# Mutating a minibinder against an NAD(P)H-dependent oxidoreductase

A tyrosine beside a proline, on a helix of the target, marked the site studied here. The target was an NAD(P)H-dependent oxidoreductase from a Candidatus Saccharibacteria bacterium, and the binder was a 69-residue minibinder. All structures and outcomes came from comparing computed models, not from measurement.

Target sequence: MNLLIVTTSVRKGRSGEKVTNWFVDQVEKDGRFTPDVVDLKELNLSYELPEKLAGSVQNSEYDNEEDVKWAKHVNKADAVVFVMPEYNHGYPASIKNAVDHLYHEWNGKPVSFVGYGSAGAPYAIGSFADVAYWTKMDIVNAHVGISEIWAAFDEDGKLRHQDYHAYEAKTMLDSLTHKVEAKKN

Starting binder: MKRVRIDLELTEEIRNSPEKLHKYAYEVATALIESDDKYSIFYLNEGVFLEDDDKARSAFILVNLVEKQ

This is the structural model for those sequences.
Amino acid sequence: MNLLIVTTSVRKGRSGEKVTNWFVDQVEKDGRFTPDVVDLKELNLSYELPEKLAGSVQNSEYDNEEDVKWAKHVNKADAVVFVMPEYNHGYPASIKNAVDHLYHEWNGKPVSFVGYGSAGAPYAIGSFADVAYWTKMDIVNAHVGISEIWAAFDEDGKLRHQDYHAYEAKTMLDSLTHKVEAKKN
Amino acid sequence: MKRVRIDLELTEEIRNSPEKLHKYAYEVATALIESDDKYSIFYLNEGVFLEDDDKARSAFILVNLVEKQ
């Protein structure tokens, strides 16, 4: 199964990268999913959306190369995980922009989150739920929440509370696996 | 979508088990909607703060509710 892991932070600094690397390691140890890691900072999607509405585009036949490339990542994915900081009780502008470049590709897609911040980004995820509802993402009620992010990695770069967060990651991957398998049947 | 925050009261048993914490969180969220049959749970979200030994020091839930069809 293919898992698209989206790093959504565009802030200078390193928390999002460390969180993503930790989560990729959990996915690889679990072995059910092959990770495809996309960093929205590097993908650098235009904030000027095309004149043609994404909802009017059929079969991912977008007119520009950046949307064709982005759609290929999403279409290849059996499930998506957004690695998400919390900015001002919301999600970063990058994830909204990335979602807004596509439309039909989100319908029925199994989705979860690795939230990080003061309390593990619960408000960012909660606010994103409206977007997920409208685009018909199939969000699972299991996610990773990394609280107190400023102290979450020790001096060796290891995630504190590893066993707790590994349990959360496994529970999430179990839920995503069930969603993906249910769609095949 | 309506969002409700509930601060959880944690027993020692719940503090020691992320599985029991998640189950308790779901029970609290379910109880929230039992008295109001026009909503269902769309997403259950948690903020959990941990002690050095991975016990939950404190937790809250954030519940997204959607109107039933």

Below, residues numbered above 100 belong to the target and all others to the binder. Each step was made on the reference, the best design up to that point, and compared with it.

## 1. Pro18Phe/Glu19Tyr/Leu50Tyr

On the binder's second helix, Pro18 touched Tyr164 and Tyr167, and Glu19 touched Tyr167. Leu50, on the second strand, lay against His161 and Tyr164. In the model, the mutations appeared to leave the binder worse at binding. Phe18 and Tyr19 found aromatic partners, but Tyr50 left Tyr164 for Ser147, Glu148 and Arg160, and Asn45 lost its hydrogen bonds. Three new rings may have crowded this end of the site.

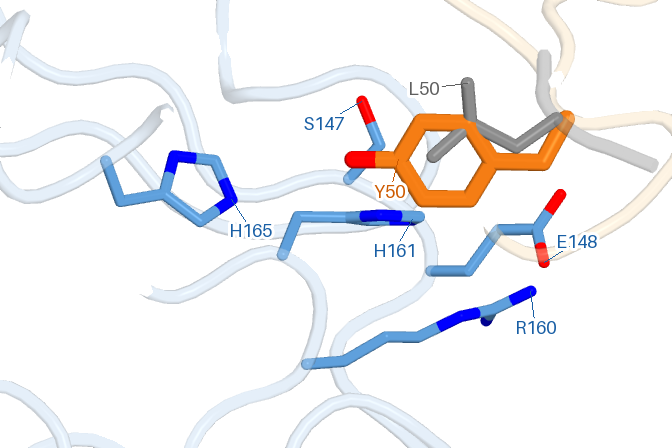
Leu50Tyr near Ser147, Glu148, Arg160 and His161, with the old binder overlaid on the new pose (old side chain gray, new orange, target residues blue). Throughout, dashed lines are the polar contacts of just the one model drawn; the description keeps to bonds found in a majority of the models.

## 2. Phe49Tyr/Glu51Gln/Asn64Met

Phe49 rested on Ser118, Ala119, Ser147 and Glu148. The backbone of loop residue Glu51 bonded to His161, and Asn64, on the third strand, bonded to the Gly126 backbone. The predicted interface was likely poorer than the reference's. Gln51 kept its bond, but Tyr49 lost Ser147 and Met64 only leaned on Gly126. Either loss could have mattered.

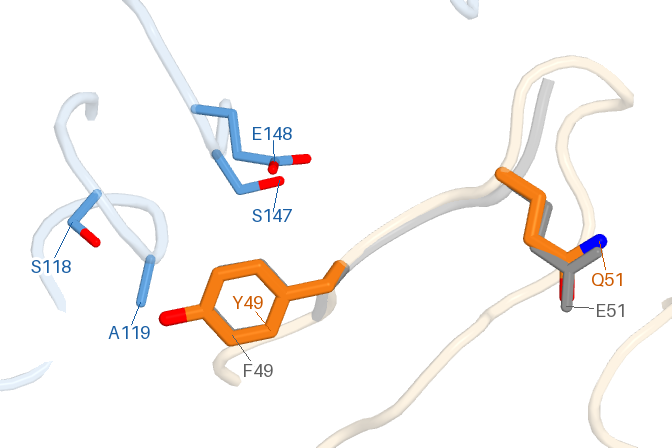
Phe49Tyr/Glu51Gln with Ser118, Ala119, Ser147 and Glu148.

## 3. Asn45Met/Asp53Asn/Asn64Asp

Asn45, on the second strand, touched Pro122 and Ile125 and hydrogen-bonded to His143 and the Pro122 backbone. Asp53 had no lasting contact, and Asn64 bonded to Gly126. The modelled complex seemed more loosely bound. Met45 kept only packing contacts, Asp64 hardly reached Gly126, and Met1 came off the target. Aspartate cannot donate a hydrogen bond as asparagine does, which may have contributed.

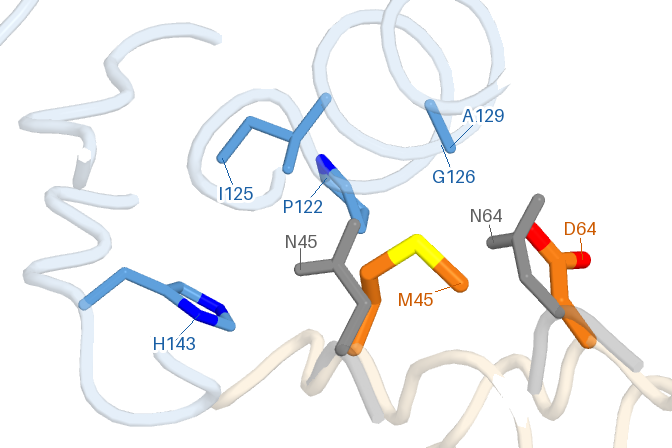
Asn45Met/Asn64Asp with Pro122, Ile125, Gly126 and His143.

## 4. Val48Ala/Leu50Phe

Val48 made a backbone hydrogen bond to Ser147, and Leu50 lay against His161 and Tyr164. The variant was predicted to lose much of its affinity. Both positions kept their partners, but Glu51 and Asp54 lost contacts with His161. A rigid ring may have displaced that loop, although alanine's weaker preference for strands was another candidate.

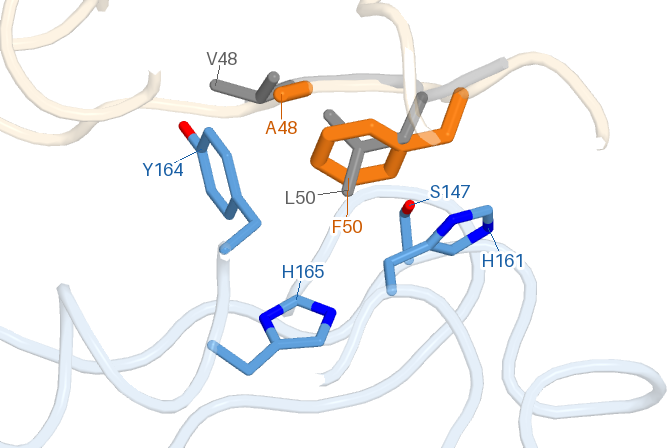
Val48Ala/Leu50Phe with Ser147, His161, Tyr164 and His165.

## 5. Arg3Gln/Phe49Leu/Leu62Pro

Arg3, on the first strand, touched Gly126 and bonded to Ser127. Phe49 covered the loops around Ala119 and Ser147, and Leu62, on the third strand, met Tyr123. The computed hold on the target became far looser, and the binder could not be placed reliably. Proline lacks the backbone NH used in strand pairing, so Leu62Pro was a plausible culprit.

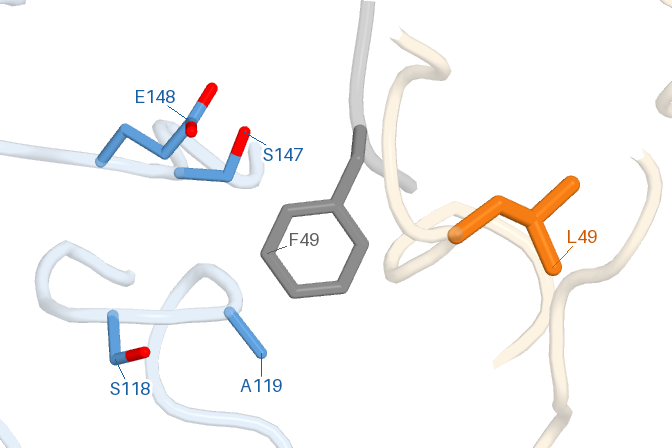
Phe49Leu overlaid on the reference pose, with Ser118, Ala119, Ser147 and Glu148.

## 6. Glu19Gln/Leu44Phe

Glu19 touched Tyr167, and the backbone of Leu44, on the second strand, bonded to Asn141. Put simply, the binder was expected to stick about as before, so the reference stayed. Phe44 kept the bond and added packing on Asn141, while Gln19 only grazed Tyr167 and Asn45 lost its hydrogen bonds. Gains and losses may have cancelled.

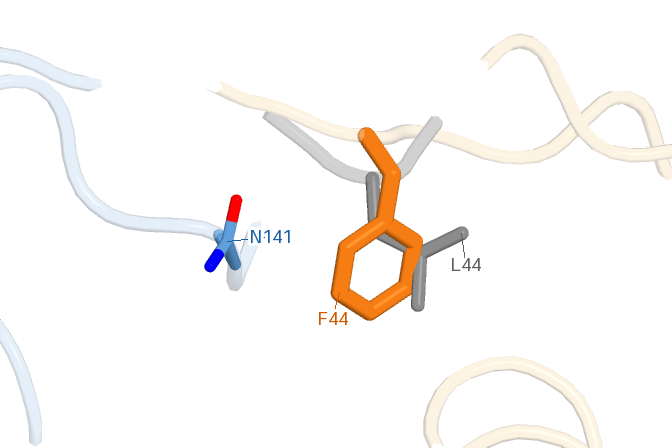
Leu44Phe beside Asn141.

## 7. Phe42Leu/Leu62Met

Phe42, on the second strand, lay against Ala129, Tyr133 and Ile139, and Leu62 met Tyr123. In the model, this pair appeared to weaken binding. Met62 still met Tyr123, but Leu42 fell short of Ile139 and Met1 lost Ala129. The smaller leucine perhaps covered this hydrophobic patch less well.

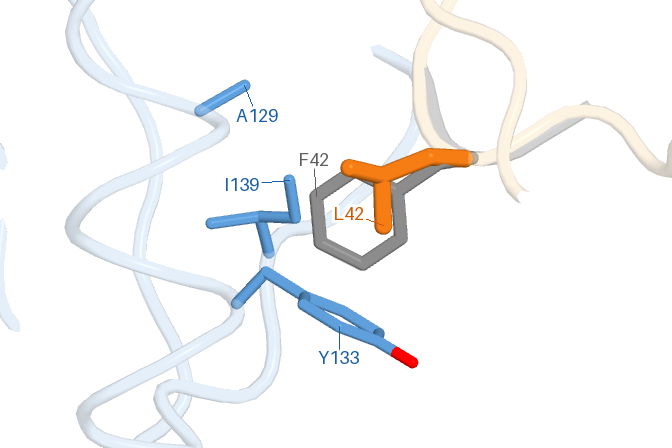
Phe42Leu with Ala129, Tyr133 and Ile139.

## 8. Arg3Met/His22Tyr

Arg3 touched Gly126 and bonded to Ser127, while His22, on the second helix, only brushed Asn141. The predicted interface was likely better than the reference's, and both mutations were carried forward. Met3 kept only the Gly126 contact, whereas Tyr22 packed against Tyr167 and Glu168 and hydrogen-bonded to the latter. The longer ring's reach plausibly outweighed bonds lost at positions 3, 45 and 51, though neither mutation was tested alone.

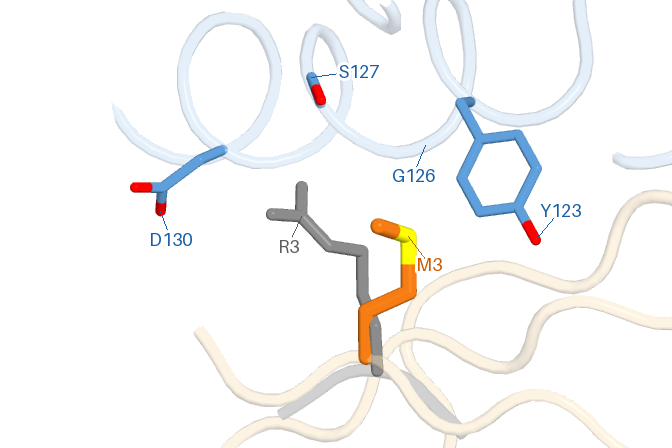
Arg3Met with Tyr123, Gly126, Ser127 and Asp130.

## 9. Met3Arg/Leu50Phe

Met3 touched Gly126, and Leu50 still lay against His161 and Tyr164. The modelled complex seemed much more loosely bound. Arg3 bonded to the Gly126 backbone while Asn64 lost its own bond there, and Phe50 added His165. As in step 4, phenylalanine at 50 accompanied a large loss, suggesting a poor fit despite the extra contact.

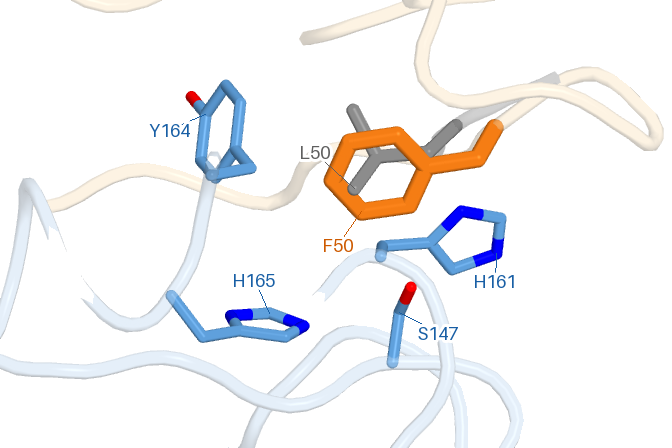
Leu50Phe with Ser147, His161, Tyr164 and His165.

## 10. Asn45Ser/Leu62Tyr

Asn45 now touched only Pro122, and Leu62 touched Pro122 and Tyr123. The variant was predicted to lose affinity. Ser45 bonded to the Pro122 backbone and reached Ile125, while Tyr62 traded Pro122 for Gly126. Glu46 and Asp54 ended up near the target's acidic Glu168 and Asp163, so the bulkier ring may have shifted the binder unfavorably.

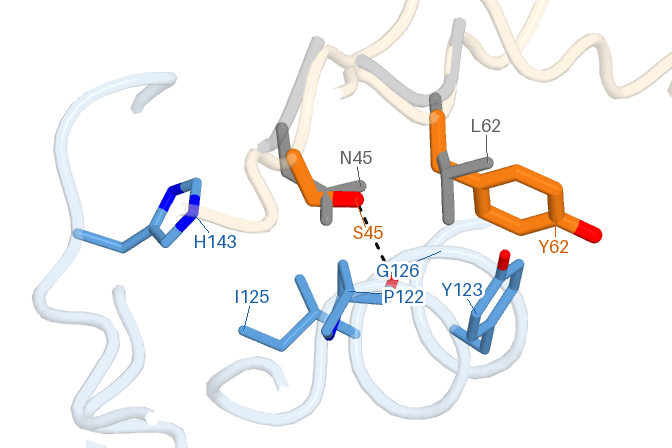
Asn45Ser/Leu62Tyr with Pro122, Tyr123, Ile125 and Gly126.

## 11. Arg5His/Leu21Tyr

Arg5, on the first strand, hydrogen-bonded to Tyr123, and Leu21, on the second helix, grazed Tyr164. The computed hold on the target became looser. His5 kept the bond, but Tyr21 found no stable partner. Tyr22 stopped packing on Glu168 and Glu46 drew near that like charge, hints of a small, unhelpful shift.

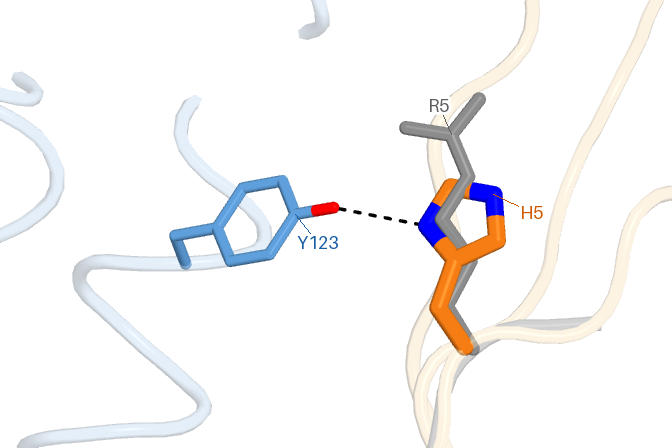
Arg5His beside Tyr123.

## 12. Leu44Val/Leu50Ile

Leu44 bonded through its backbone to Asn141, and Leu50 lay against His161 and Tyr164. In plain terms, the binder was expected to stick less tightly. Ile50 kept both partners, but Val44 lost the bond. Branching next to the backbone may have disturbed a strand that tolerated phenylalanine in step 6.

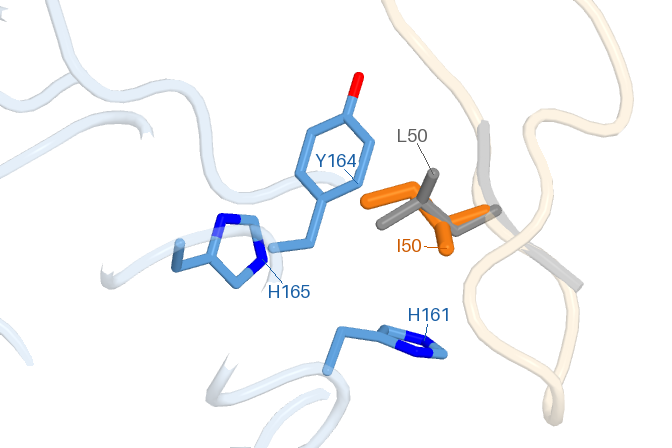
Leu50Ile with His161, Tyr164 and His165.

## 13. Pro18Phe/Asn45Ile

Pro18 sat against Tyr164 and Tyr167, and Asn45 touched Pro122. In the model, the mutations appeared to leave a poorer binder. Phe18 added Asp163 and Ile45 added Ile125 and His143, while Tyr43 lost its bond to His143. The contacts did not clearly explain the decline, although step 1 had also fared worse with Phe18.

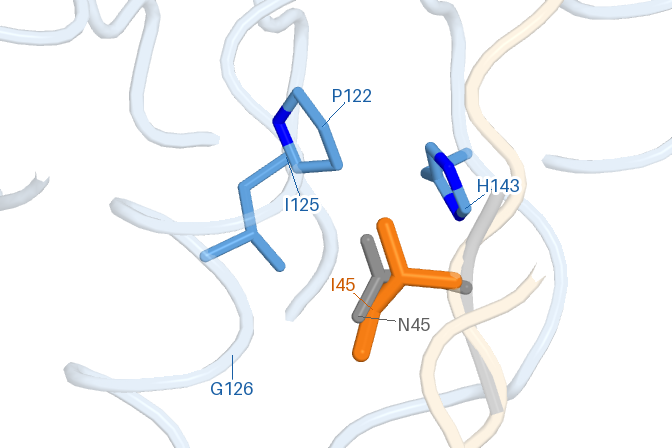
Asn45Ile with Pro122, Ile125, Gly126 and His143.

## 14. Tyr43His/Asn45Ile/Glu46Arg

On the second strand, Tyr43 touched Phe113, Ile125 and Ile139 and bonded to His143 and the Val140 backbone. Asn45 touched Pro122, and Glu46 only skimmed Ala119, Pro122 and His143. The predicted interface was likely better than the reference's, and all three mutations were carried forward.

His43 kept the Val140 bond, and Ile45 packed against Pro122, Ile125 and His143. Arg46 bonded to the Asn141 backbone and, through its own backbone, to His143. Tyr22 gave up its Glu168 bond for one to the His143 backbone. The smaller histidine may have made room for isoleucine, and arginine removed a negative charge near Glu168, but no single mutation could be credited.

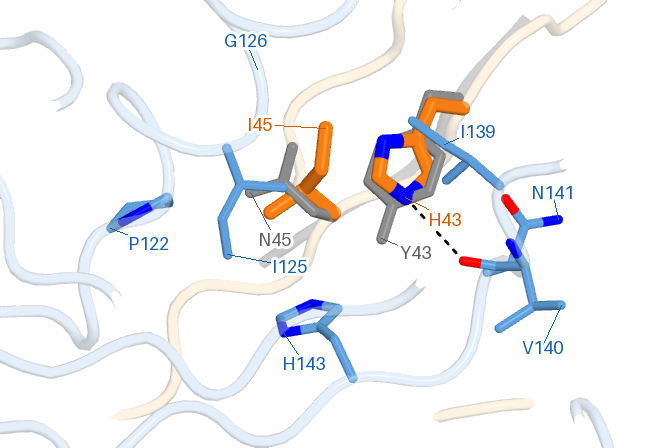
Tyr43His/Asn45Ile with Pro122, Ile125, Ile139, Val140, Asn141 and His143.

## 15. Met1Asn/Asp52Gln/Val66Phe

Met1 lay on Ala129 and Tyr133, with a backbone bond to Asp130. Loop residue Asp52 brushed His161, and Val66, on the third strand, touched Tyr133. The modelled complex seemed far more loosely bound. Gln52 and Phe66 kept the same partners, but Asn1 only bonded to Asp130, and Phe42 lost Ala129 and Ala132. Uncovering this nonpolar helix face was probably costly.

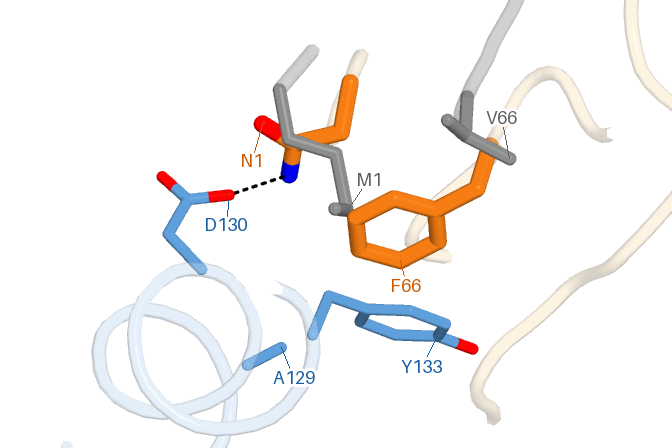
Met1Asn/Val66Phe with Ala129, Asp130 and Tyr133.

## 16. Pro18Met/Asp54Tyr/Phe60Met

Pro18 touched Tyr164 and Tyr167. Loop residue Asp54 bonded to His161, despite the nearby acidic Asp163, and Phe60, on the third strand, covered Ala119, Pro122 and Tyr123. The variant was predicted to lose affinity sharply and had no trustworthy pose. Disturbing three separate contact points was perhaps too much.

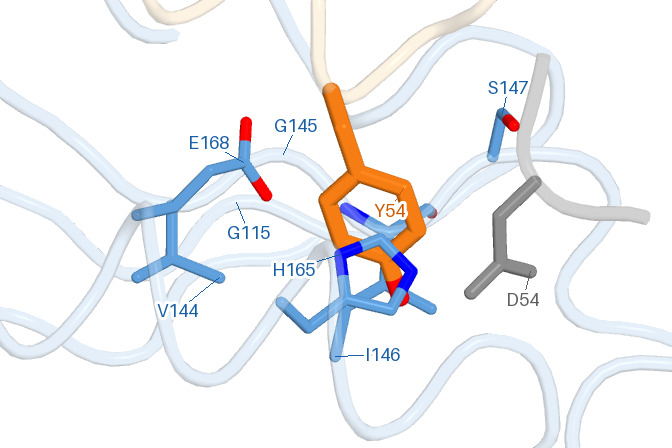
Asp54Tyr overlaid on the reference pose, with Val144, Ser147, His165 and Glu168.

## 17. Glu19Asp/Leu50Met/Leu62Lys

Glu19 touched Tyr167, Leu50 lay against His161 and Tyr164, and Leu62 met Pro122 and Tyr123. The computed hold became much looser, with no dependable binding position. A charged lysine against those two rings could have been unfavorable, but no contacts were available to check this.

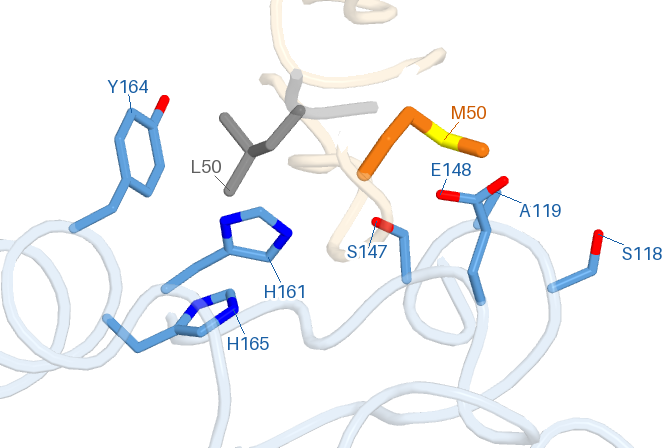
Leu50Met overlaid on the reference pose, with Ser147, His161, Tyr164 and His165.

## 18. Phe42Gly/His43Lys/Phe60Tyr

Phe42 covered Ala129, Ala132 and Tyr133. His43 touched Phe113, Ile139 and Asn141 and bonded to Val140, while Phe60 covered Ala119, Pro122 and Tyr123. Simply put, the binder was expected to stick far less tightly. Tyr60 kept its partners, but Lys43 lost Phe113 and Gly42 left the helix face. Glycine probably removed both hydrophobic cover and strand stiffness.

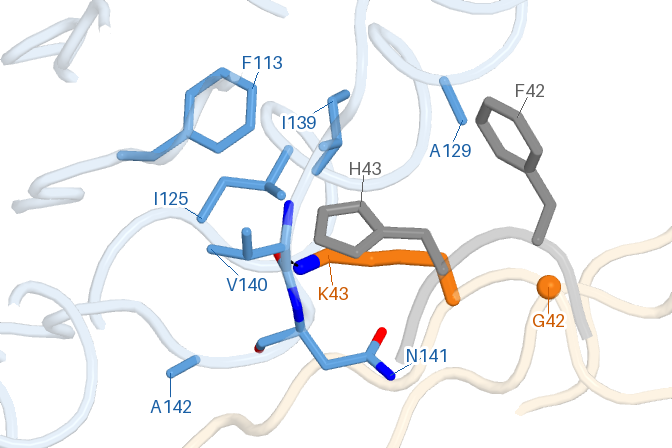
Phe42Gly/His43Lys with Phe113, Ala129, Ile139, Val140 and Asn141.

## The final design

The best design came from step 14 and carried Arg3Met/His22Tyr/Tyr43His/Asn45Ile/Glu46Arg. It was predicted to bind far better than the start, with a confidently modelled interface.

Final binder: MKMVRIDLELTEEIRNSPEKLYKYAYEVATALIESDDKYSIFHLIRGVFLEDDDKARSAFILVNLVEKQ

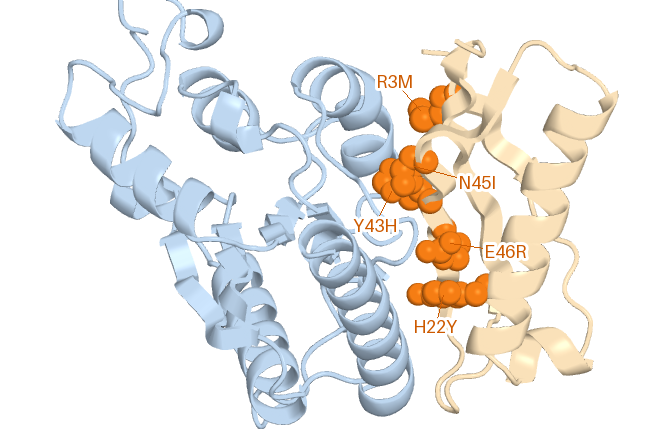
The whole final complex, with the target pale blue, the binder pale orange and side chains that differ from the start as orange spheres.

## What the predictions favored

The binder's second strand carried much of the interface, with hydrogen bonds to Val140, Asn141, His143 and Ser147. The predictions favored His43, Ile45 and Arg46 there as a set, and tyrosine at 22 paired with methionine at 3.

Around that strand, they favored nonpolar cover: Met1 and Phe42 on Ala129 and Tyr133, Phe60 and Leu62 on Pro122 and Tyr123, and Phe49 across Ala119 and Ser147. Compact Pro18 and Leu50 suited Tyr164, and every variant replacing either fared worse. Asn64 supplied a hydrogen-bond donor for the Gly126 backbone.

The predictions argued against rings at 18 and 50, smaller side chains at 42, a polar residue at 1, and proline or charge at 62. Because mutations always came in groups, each of these preferences remained an inference.